# A nanobody against an Erysipelotrichaceae DRTGG domain

The site on this DRTGG domain-containing protein from Erysipelotrichaceae posed a mixed chemical problem. A helix offered acidic and amide side chains around a leucine, while neighbouring loops offered backbone groups, a histidine and small nonpolar surfaces. A binder had to cover the greasy parts while replacing the hydrogen bonds that the polar parts made with water.

Target sequence: MKLKQLLQLIDGTALTPYDENQEFNYVFASDLMSDVLALVQKDSDQTVLVTGLCNAQSLRTADMLDIGTVLYVRDKHVSDEDLQLAESMGLTLLATRCTMYETCGLLYGHGLKPVEKA

Starting nanobody: EVQLVESGGGVVQPGGSLRLSCAASGSIGSINIMAWYRQAPGKQRELVALIYSSGNTTSADSVKGRFTISRVNAKDTVYLQMNSLRPEDTALYYCYMLIRSGGRYGMYWGQGTLVTVSS

In silico complex, binder last:
Amino acid sequence: MKLKQLLQLIDGTALTPYDENQEFNYVFASDLMSDVLALVQKDSDQTVLVTGLCNAQSLRTADMLDIGTVLYVRDKHVSDEDLQLAESMGLTLLATRCTMYETCGLLYGHGLKPVEKA
Amino acid sequence: EVQLVESGGGVVQPGGSLRLSCAASGSIGSINIMAWYRQAPGKQRELVALIYSSGNTTSADSVKGRFTISRVNAKDTVYLQMNSLRPEDTALYYCYMLIRSGGRYGMYWGQGTLVTVSS
């Protein structure tokens, strides 16, 4: 799924510069970054991290794992500091008004797969 | 609805200068990011310069030292001072703003202003 299609599907907004043609095949959704670190072990460049944890911890976790795209649910406010941090790491940040369950349901229902189990 | 109104484009000789401006109308809320993008014929749109509400800026390497972005928050207006213009700077220049209003983010684009640098 291309980023342009993903944004249209979830009524989303890009909070950083982005490539409309970036492709994704996988989603991992969690508010617990220790689970992200443990369970996203491959194909991180094709994975969207979906989270309600809107702070530098989720950005550092994504950067550490080479997860290039983070999607924040419920239109949570992202500070100017975190916007600048994400850009400095080359991360793409997205926001949606959808809840976690609604977001996951839309993405799964339109062909994005869970990350492969370890 | 928020509308972005751009001005300042035109035709200029190499080495010349132009100043682009863009004002948001109907803006309610905080403007987190103001930016200028450009698109040359047959090329992808690229970021030229970006300014945060803090005043911190980022510029593309190709324009560093020649272009300066600035913003006036009281007027909801962003400027791009373009100096030492080159034929490679010829493009349609788009104003962009990221605005948070009513607990939601929105991306807003202007219609573009044409800059032509020709000898």
């Amino acid at each position: 799924m291309k980023l342009k299609q993903l944004l249209q599907l979830i009524d989303g907004t890009a909070l950083t510069p982005y490539d409309e043609n970036q492709e994704f095949n996988y989603v991992f959704a969690s508010d617990l970054m220790s689970d992200v670190l443990a369970l996203v072990q491959k194909d991180s460049d094709q994975t969207v991290l979906v989270t309600g944890l809107c702070n530098a911890q989720s950005l550092r976790t994504a950067d550490m794992l080479d997860i290039g795209t983070v999607l924040y649910v419920r239109d949570k406010h992202v500070s100017d500091e975190d916007l600048q941090l994400a850009e400095s790491m080359g991360l793409t940040l997205l926001a949606t008004r959808c809840t976690m369950y609604e977001t996951c349901g839309l993405l799964y229902g339109h062909g994005l797969k869970p990350v492969e189990k370890a | 609805e928020v509308q972005l109104v751009e001005s300042g484009g035109g035709v200029v000789q190499p080495g010349g200068s132009l100043r682009l401006s863009c004002a948001a109308s109907g803006s309610i809320g905080s403007i987190n990011i103001m930016a200028w993008y450009r698109q040359a014929p047959g090329k992808q749109r690229e970021l030229v310069a970006l300014i945060y509400s803090s005043g911190n800026t980022t510029s593309a390497d190709s324009v560093k030292g020649r272009f300066t972005i600035s913003r006036v928050n009281a007027k909801d207006t962003v400027y791009l001072q373009m100096n030492s213009l080159r034929p490679e700077d010829t493009a349609l220049y788009y104003c962009y703003m990221l605005i948070r209003s009513g607990g939601r983010y929105g991306m807003y684009w202007g219609q573009g202003t044409l800059v032509t640098v020709s000898s």

All structures and outcomes here were predicted computationally, and real binding may differ. Numbering is sequential along each chain, without an antibody scheme. Changes were always in the nanobody, and the residues named as contact partners are always the target's.

Initially, the nanobody's CDR2 faced the target helix at Asp80, Leu83, Gln84 and Glu87, while CDR3 lay across the target loops at Thr13–Leu15 and Asp75–Val78. Each variant was built on the baseline, the best design so far, and its changes were kept only if it outperformed that design.

## The helix face and neighbouring loops

T58K/G103W replaced Thr58, which grazed target Glu87, and Gly103, which grazed Asp75. The variant underperformed in silico and could not be placed reliably on the target. Such faint original contacts did not explain the loss.

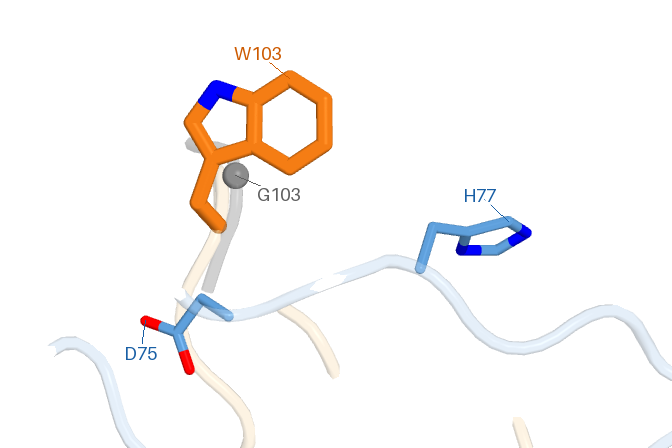
G103W near target Asp75 and His77, with the old side chain gray, the new one orange and target residues blue. The close-ups each come from a single predicted structure, whose polar contacts are dashed; the discussion ignores those that don't recur across predictions.

N56H/Y105H altered Asn56, hydrogen-bonded to target Gln84, and Tyr105, which lay against Thr13, Leu15 and His77 and bonded to Thr13 and the Val78 backbone. It underperformed in silico, with no dependable pose. Histidine may have been too short to span both loops, though either change could have been responsible.

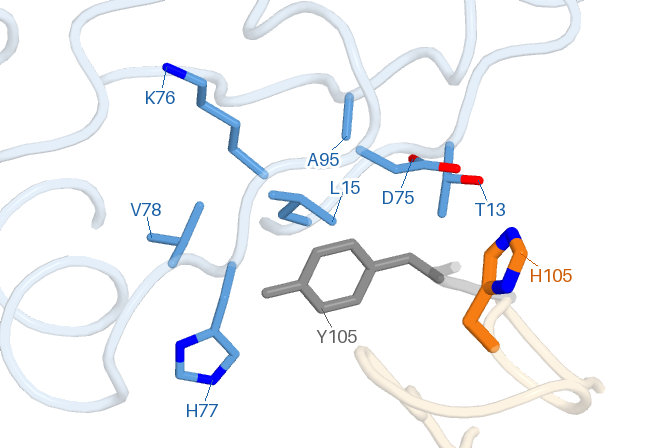
Y105H overlaid on the earlier pose, among target Thr13, Leu15, His77 and Val78.

N32D/M107Q changed CDR1's Asn32, at the fringe of target Asp80 and Leu83, and CDR3's Met107, which rested on Thr13 and Ala14. This pair outperformed the start in silico and became the baseline. Asp32 only brushed His77 and Asp80, and Gln107 retained Thr13. Elsewhere, binder Ser54 gained a backbone hydrogen bond to Asp80 and Tyr105 reached Ala95, so the benefit may have been indirect.

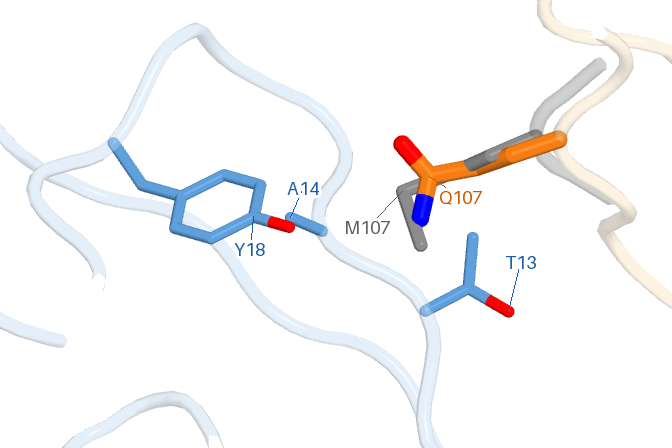
M107Q beside target Thr13, Ala14 and Tyr18.

T58N/R100Y changed Thr58, scarcely in contact with target Glu87, and Arg100, which lay against His77 and bonded to the Asp75 backbone. The variant far outperformed the baseline in silico, and both changes were carried forward. Asn58 hydrogen-bonded to Glu87, while Tyr100 preserved both of arginine's contacts. Binder Asp32 gained a bond to His77, Tyr105 switched its backbone bond from Thr13 to Asp75, and Arg104 lost a salt bridge to Asp11. The amide's longer reach and an aromatic ring against histidine may both have helped, but their effects were not separated.

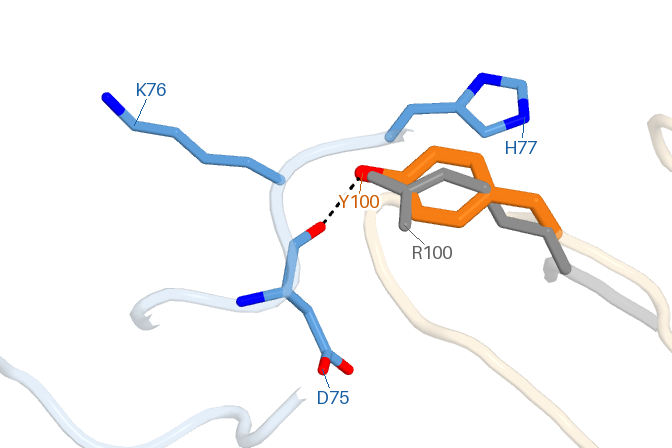
R100Y beside target Asp75, Lys76 and His77.

## CDR2 along the acidic helix

S30N/Y52R changed Ser30, which skimmed target His77, and Tyr52, which covered Leu83 and Gln84. In silico, it underperformed the new baseline. Asn30 remained peripheral, while Arg52 formed a salt bridge with Glu87 and bonded to the Leu15 backbone. Binder Ser53 and Ser54 lost hydrogen bonds to the helix, suggesting that the charge pair did not repay the disturbed fit.

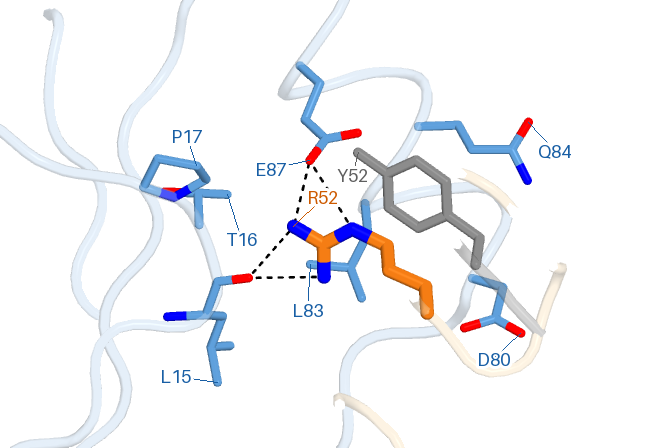
Y52R with target Leu15, Leu83, Gln84 and Glu87.

S54D/Y105R replaced Ser54, hydrogen-bonded to target Asp80 and Gln84, and the loop-bridging Tyr105. It underperformed heavily in silico and had no reliable pose. Aspartate plausibly repelled Asp80, while arginine lacked the ring that had covered Leu15 and His77.

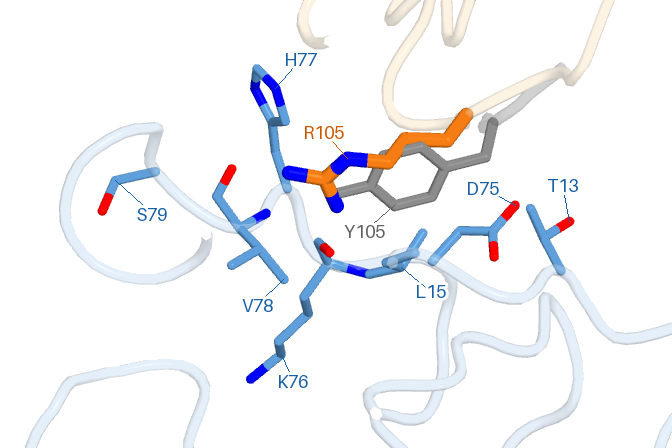
Y105R overlaid on the earlier pose, near target Thr13, Leu15, His77 and Val78.

S30H/S54T enlarged two serines, one at the edge of target His77 and the other bonded to Asp80 and Gln84. The result underperformed in silico. His30 met His77 and bonded to Asp80, but Thr54 traded serine's hydrogen bonds for contact with Leu83, and binder Tyr52 lost its helix packing. Even an added methyl group may have unsettled CDR2.

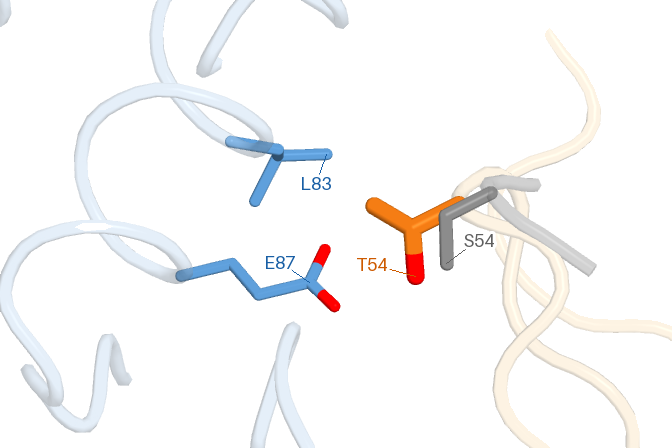
S54T near target Leu83 and Glu87, with the old binder overlaid on the new pose.

S54P/Y100N removed the hydroxyl bonded to target Asp80 and Gln84 and the ring lying on His77. This variant underperformed by a wide margin in silico, and its placement was uncertain. Proline cannot donate hydrogen bonds and asparagine has less reach than tyrosine, so both contact patches may have suffered.

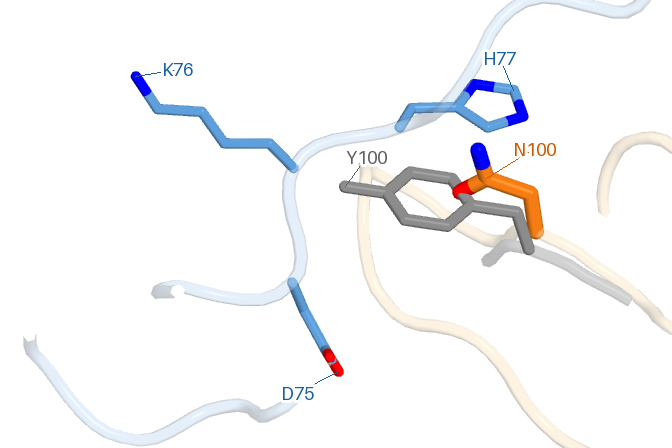
Y100N overlaid on the earlier pose, beside target Asp75, Lys76 and His77.

## The tyrosines and the His77 loop

Y52F/Y100L changed the tyrosine on target Leu83 and Gln84 and the one on His77 and the Asp75 backbone. It greatly underperformed in silico, yielding no trustworthy pose. Leucine was the more drastic substitution, losing both ring and hydroxyl, but a role for the Tyr52 hydroxyl could not be excluded.

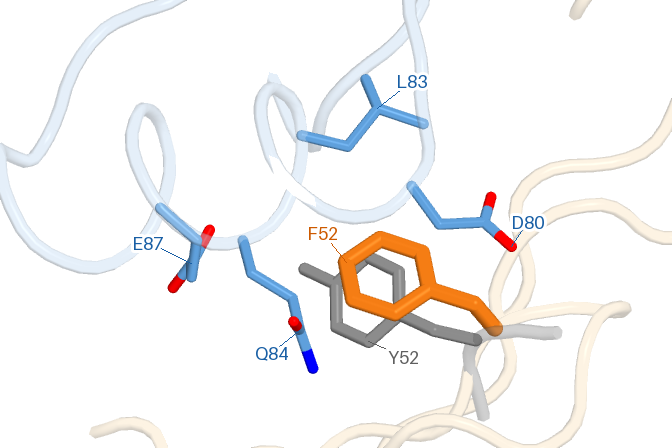
Y52F beside target Asp80, Leu83, Gln84 and Glu87.

N58M/Y105S replaced the amide bonded to target Glu87 and the ring contacting Thr13, Leu15, His77 and Ala95. In silico the pair underperformed severely, with no settled pose. Methionine could not donate the bond, and serine probably left the loop surface uncovered.

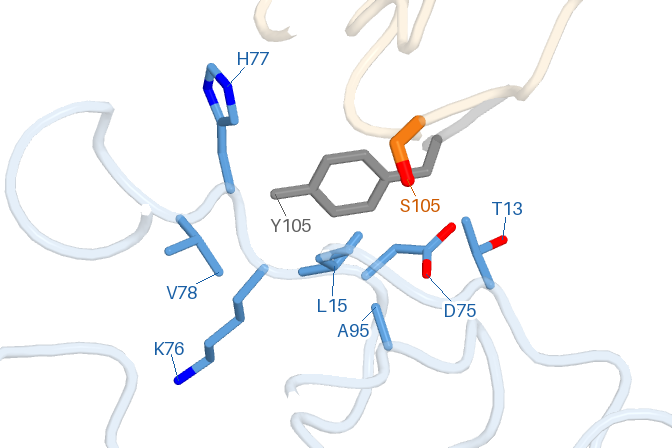
Y105S overlaid on the earlier pose, among target Thr13, Leu15, His77 and Ala95.

Y100L/Y105T exchanged both tyrosines that touched target His77 and bonded to its loop's backbone. The variant far underperformed in silico and could not be positioned with confidence. The smaller side chains apparently could not reproduce that combination of packing and hydrogen bonding.

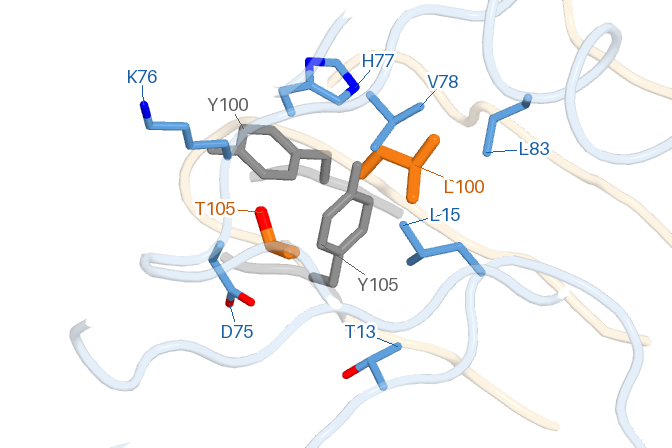
Y100L/Y105T overlaid on the earlier pose, around target Leu15, Asp75, His77 and Val78.

D32H/R104E changed Asp32, bonded to target His77, and Arg104, which lay against Arg97 despite their shared positive charge. It underperformed sharply in silico. His32 bonded to His77 and Asp80 and touched Leu83, but binder Ser53 and Ser54 lost bonds to Asp80. Glu104 settled beside acidic Asp75, perhaps exchanging one repulsion for another.

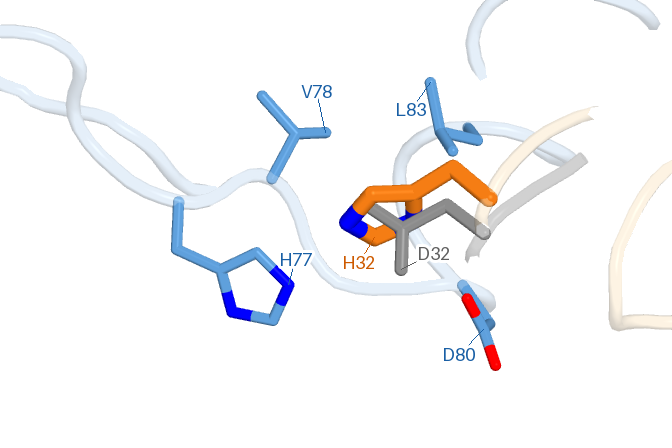
D32H among target His77, Val78, Asp80 and Leu83.

D32L/Y100T altered two partners of target His77, the hydrogen-bonding aspartate and the tyrosine that also reached Asp75. It underperformed by a large margin in silico. Leu32 only brushed Asp80, Thr100 held no stable contact, and binder Tyr105 lost its His77 packing and Asp75 backbone bond. The side chains around His77 seemed to support one another.

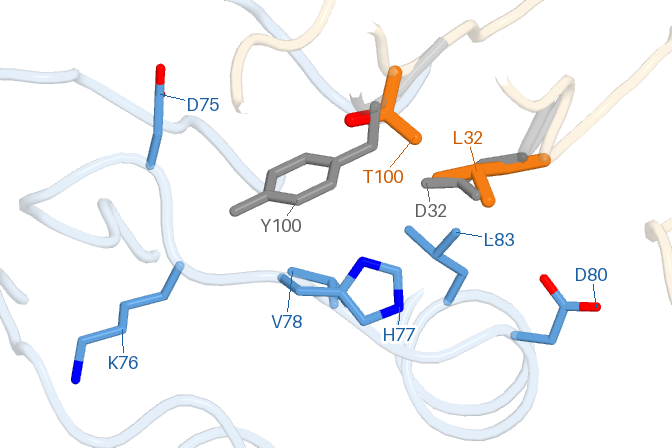
D32L/Y100T near target Asp75, His77 and Asp80.

Y100E/Y105M put an acid and a flexible thioether in place of the two rings on target His77. The baseline far outperformed it in silico, and no reliable pose emerged. Glutamate may have been repelled by Asp75, while methionine had no hydroxyl to offer the Val78 backbone.

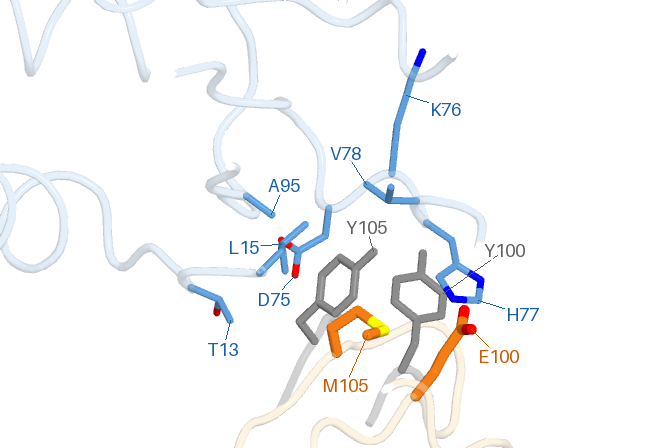
Y100E/Y105M overlaid on the earlier pose, near target Leu15, Asp75, His77 and Val78.

Y52S/G103F shrank the residue covering target Leu83 and Gln84 and enlarged the glycine that grazed Asp75. In silico, it underperformed heavily. Ser52 merely skimmed Glu87, Phe103 gained no substantial contact, and CDR2 lost bonds to Asp80 and Gln84, although Asn56 found Glu87. The Tyr52 ring may have helped hold its polar neighbours in register.

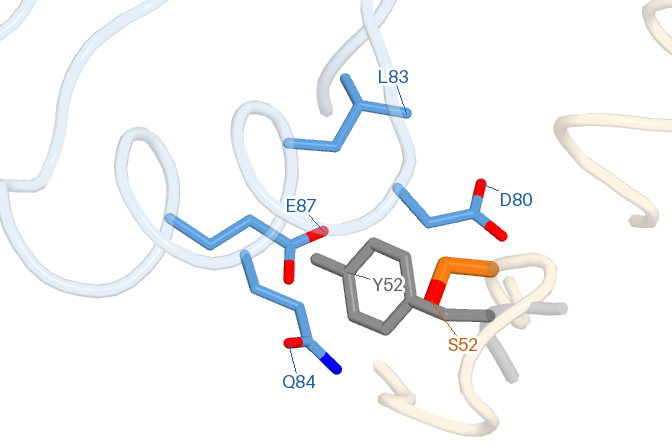
Y52S beside target Asp80, Leu83, Gln84 and Glu87.

S30N/Y105F changed the serine bordering target His77 and removed the tyrosine hydroxyl bonded to the Val78 backbone. The variant greatly underperformed in silico. Asn30 gained a bond to His77, and Phe105 still covered Thr13, Leu15 and His77, but it bonded to neither Val78 nor Asp75. S30N had earlier accompanied a smaller loss, which cast suspicion on the missing hydroxyl without isolating it.

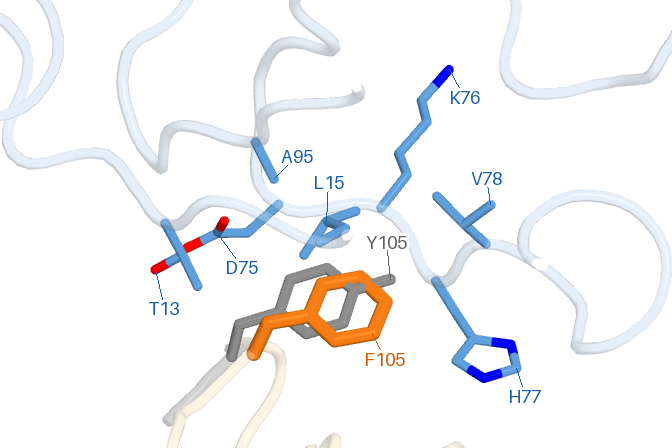
Y105F among target Thr13, Leu15, Asp75, His77 and Val78.

N58D/Y100M replaced the amide bonded to target Glu87 and the tyrosine spanning His77 and the Asp75 backbone. It underperformed severely in silico, leaving the pose unresolved. Aspartate probably set one negative charge against another, and methionine lacked tyrosine's hydrogen-bond donor.

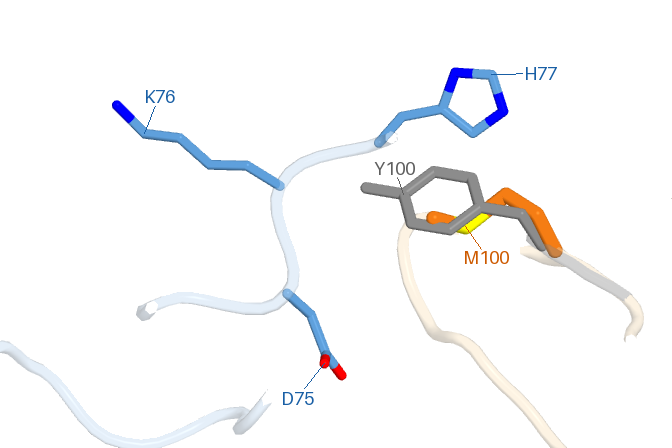
Y100M beside target Asp75, Lys76 and His77.

## CDR1 and the Leu15 loop

I33T/L98F changed Ile33, which lightly touched target Leu15, and Leu98, which sat against it. The pair far underperformed in silico, with no dependable placement. Phenylalanine may have crowded this patch, or threonine may have weakened the nanobody's own packing.

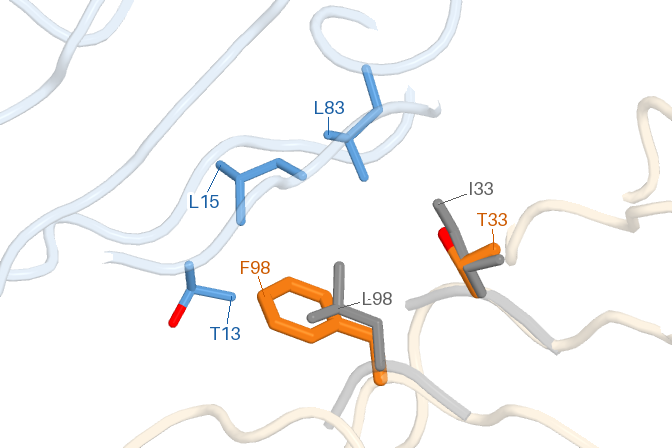
I33T/L98F overlaid on the earlier pose, near target Thr13, Leu15 and Leu83.

D32V/N56T introduced branched side chains where Asp32 bonded to target His77 and Asn56 to Gln84. It roughly matched the baseline in silico and was not kept. The pose shifted: Val32 met Leu15, Thr56 touched Pro17 and bonded to Glu87, and binder Tyr52 moved from Leu83 and Gln84 to Leu15 and Thr16. The new contacts apparently offset those lost.

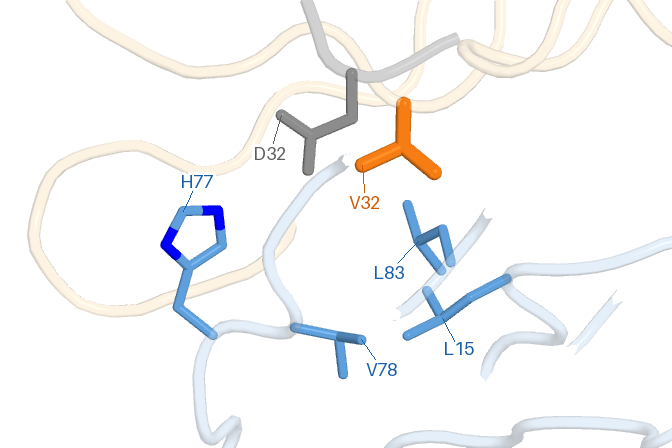
D32V with target Leu15, His77, Val78 and Leu83.

## The whole interface

The best design was N32D/T58N/R100Y/M107Q. It far outperformed the starting nanobody in silico, although its interface was predicted with only moderate confidence.

Final sequence: EVQLVESGGGVVQPGGSLRLSCAASGSIGSIDIMAWYRQAPGKQRELVALIYSSGNTNSADSVKGRFTISRVNAKDTVYLQMNSLRPEDTALYYCYMLIYSGGRYGQYWGQGTLVTVSS

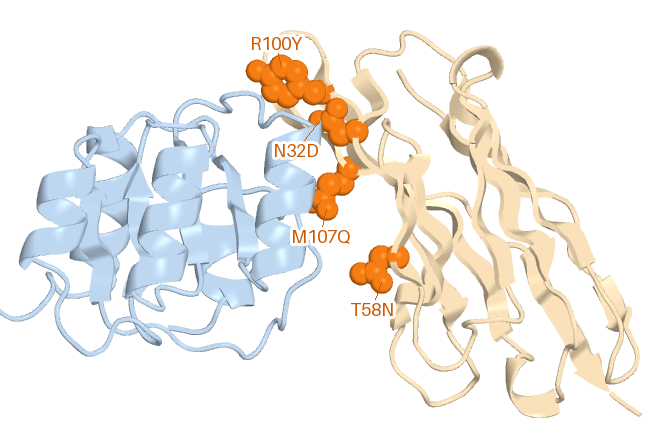
The final complex, with the target pale blue, the binder pale orange and side chains that differ from the start as orange spheres.

Because changes always came in pairs, preferences at single positions remained inferences. At the target loops, the predictions favored tyrosines at binder positions 100 and 105, each laying a ring against His77 and offering a hydroxyl to the backbone. Every variant that replaced either tyrosine underperformed. Binder Asp32 added a bond to His77, though a shifted pose managed without it, while Leu98 and Gln107 covered Leu15 and Thr13.

Along the target helix, the predictions favored binder Tyr52 over Leu83 and Gln84, accompanied by small, neutral hydrogen-bonding residues: Ser53 and Ser54 for Asp80, Asn56 for Gln84, and Asn58 for Glu87. They disfavored variants that placed acids beside target Asp75, Asp80 or Glu87, added bulk at binder positions 98 or 103, or, in most cases, gained new contacts at the expense of CDR2's hydrogen bonds to the helix.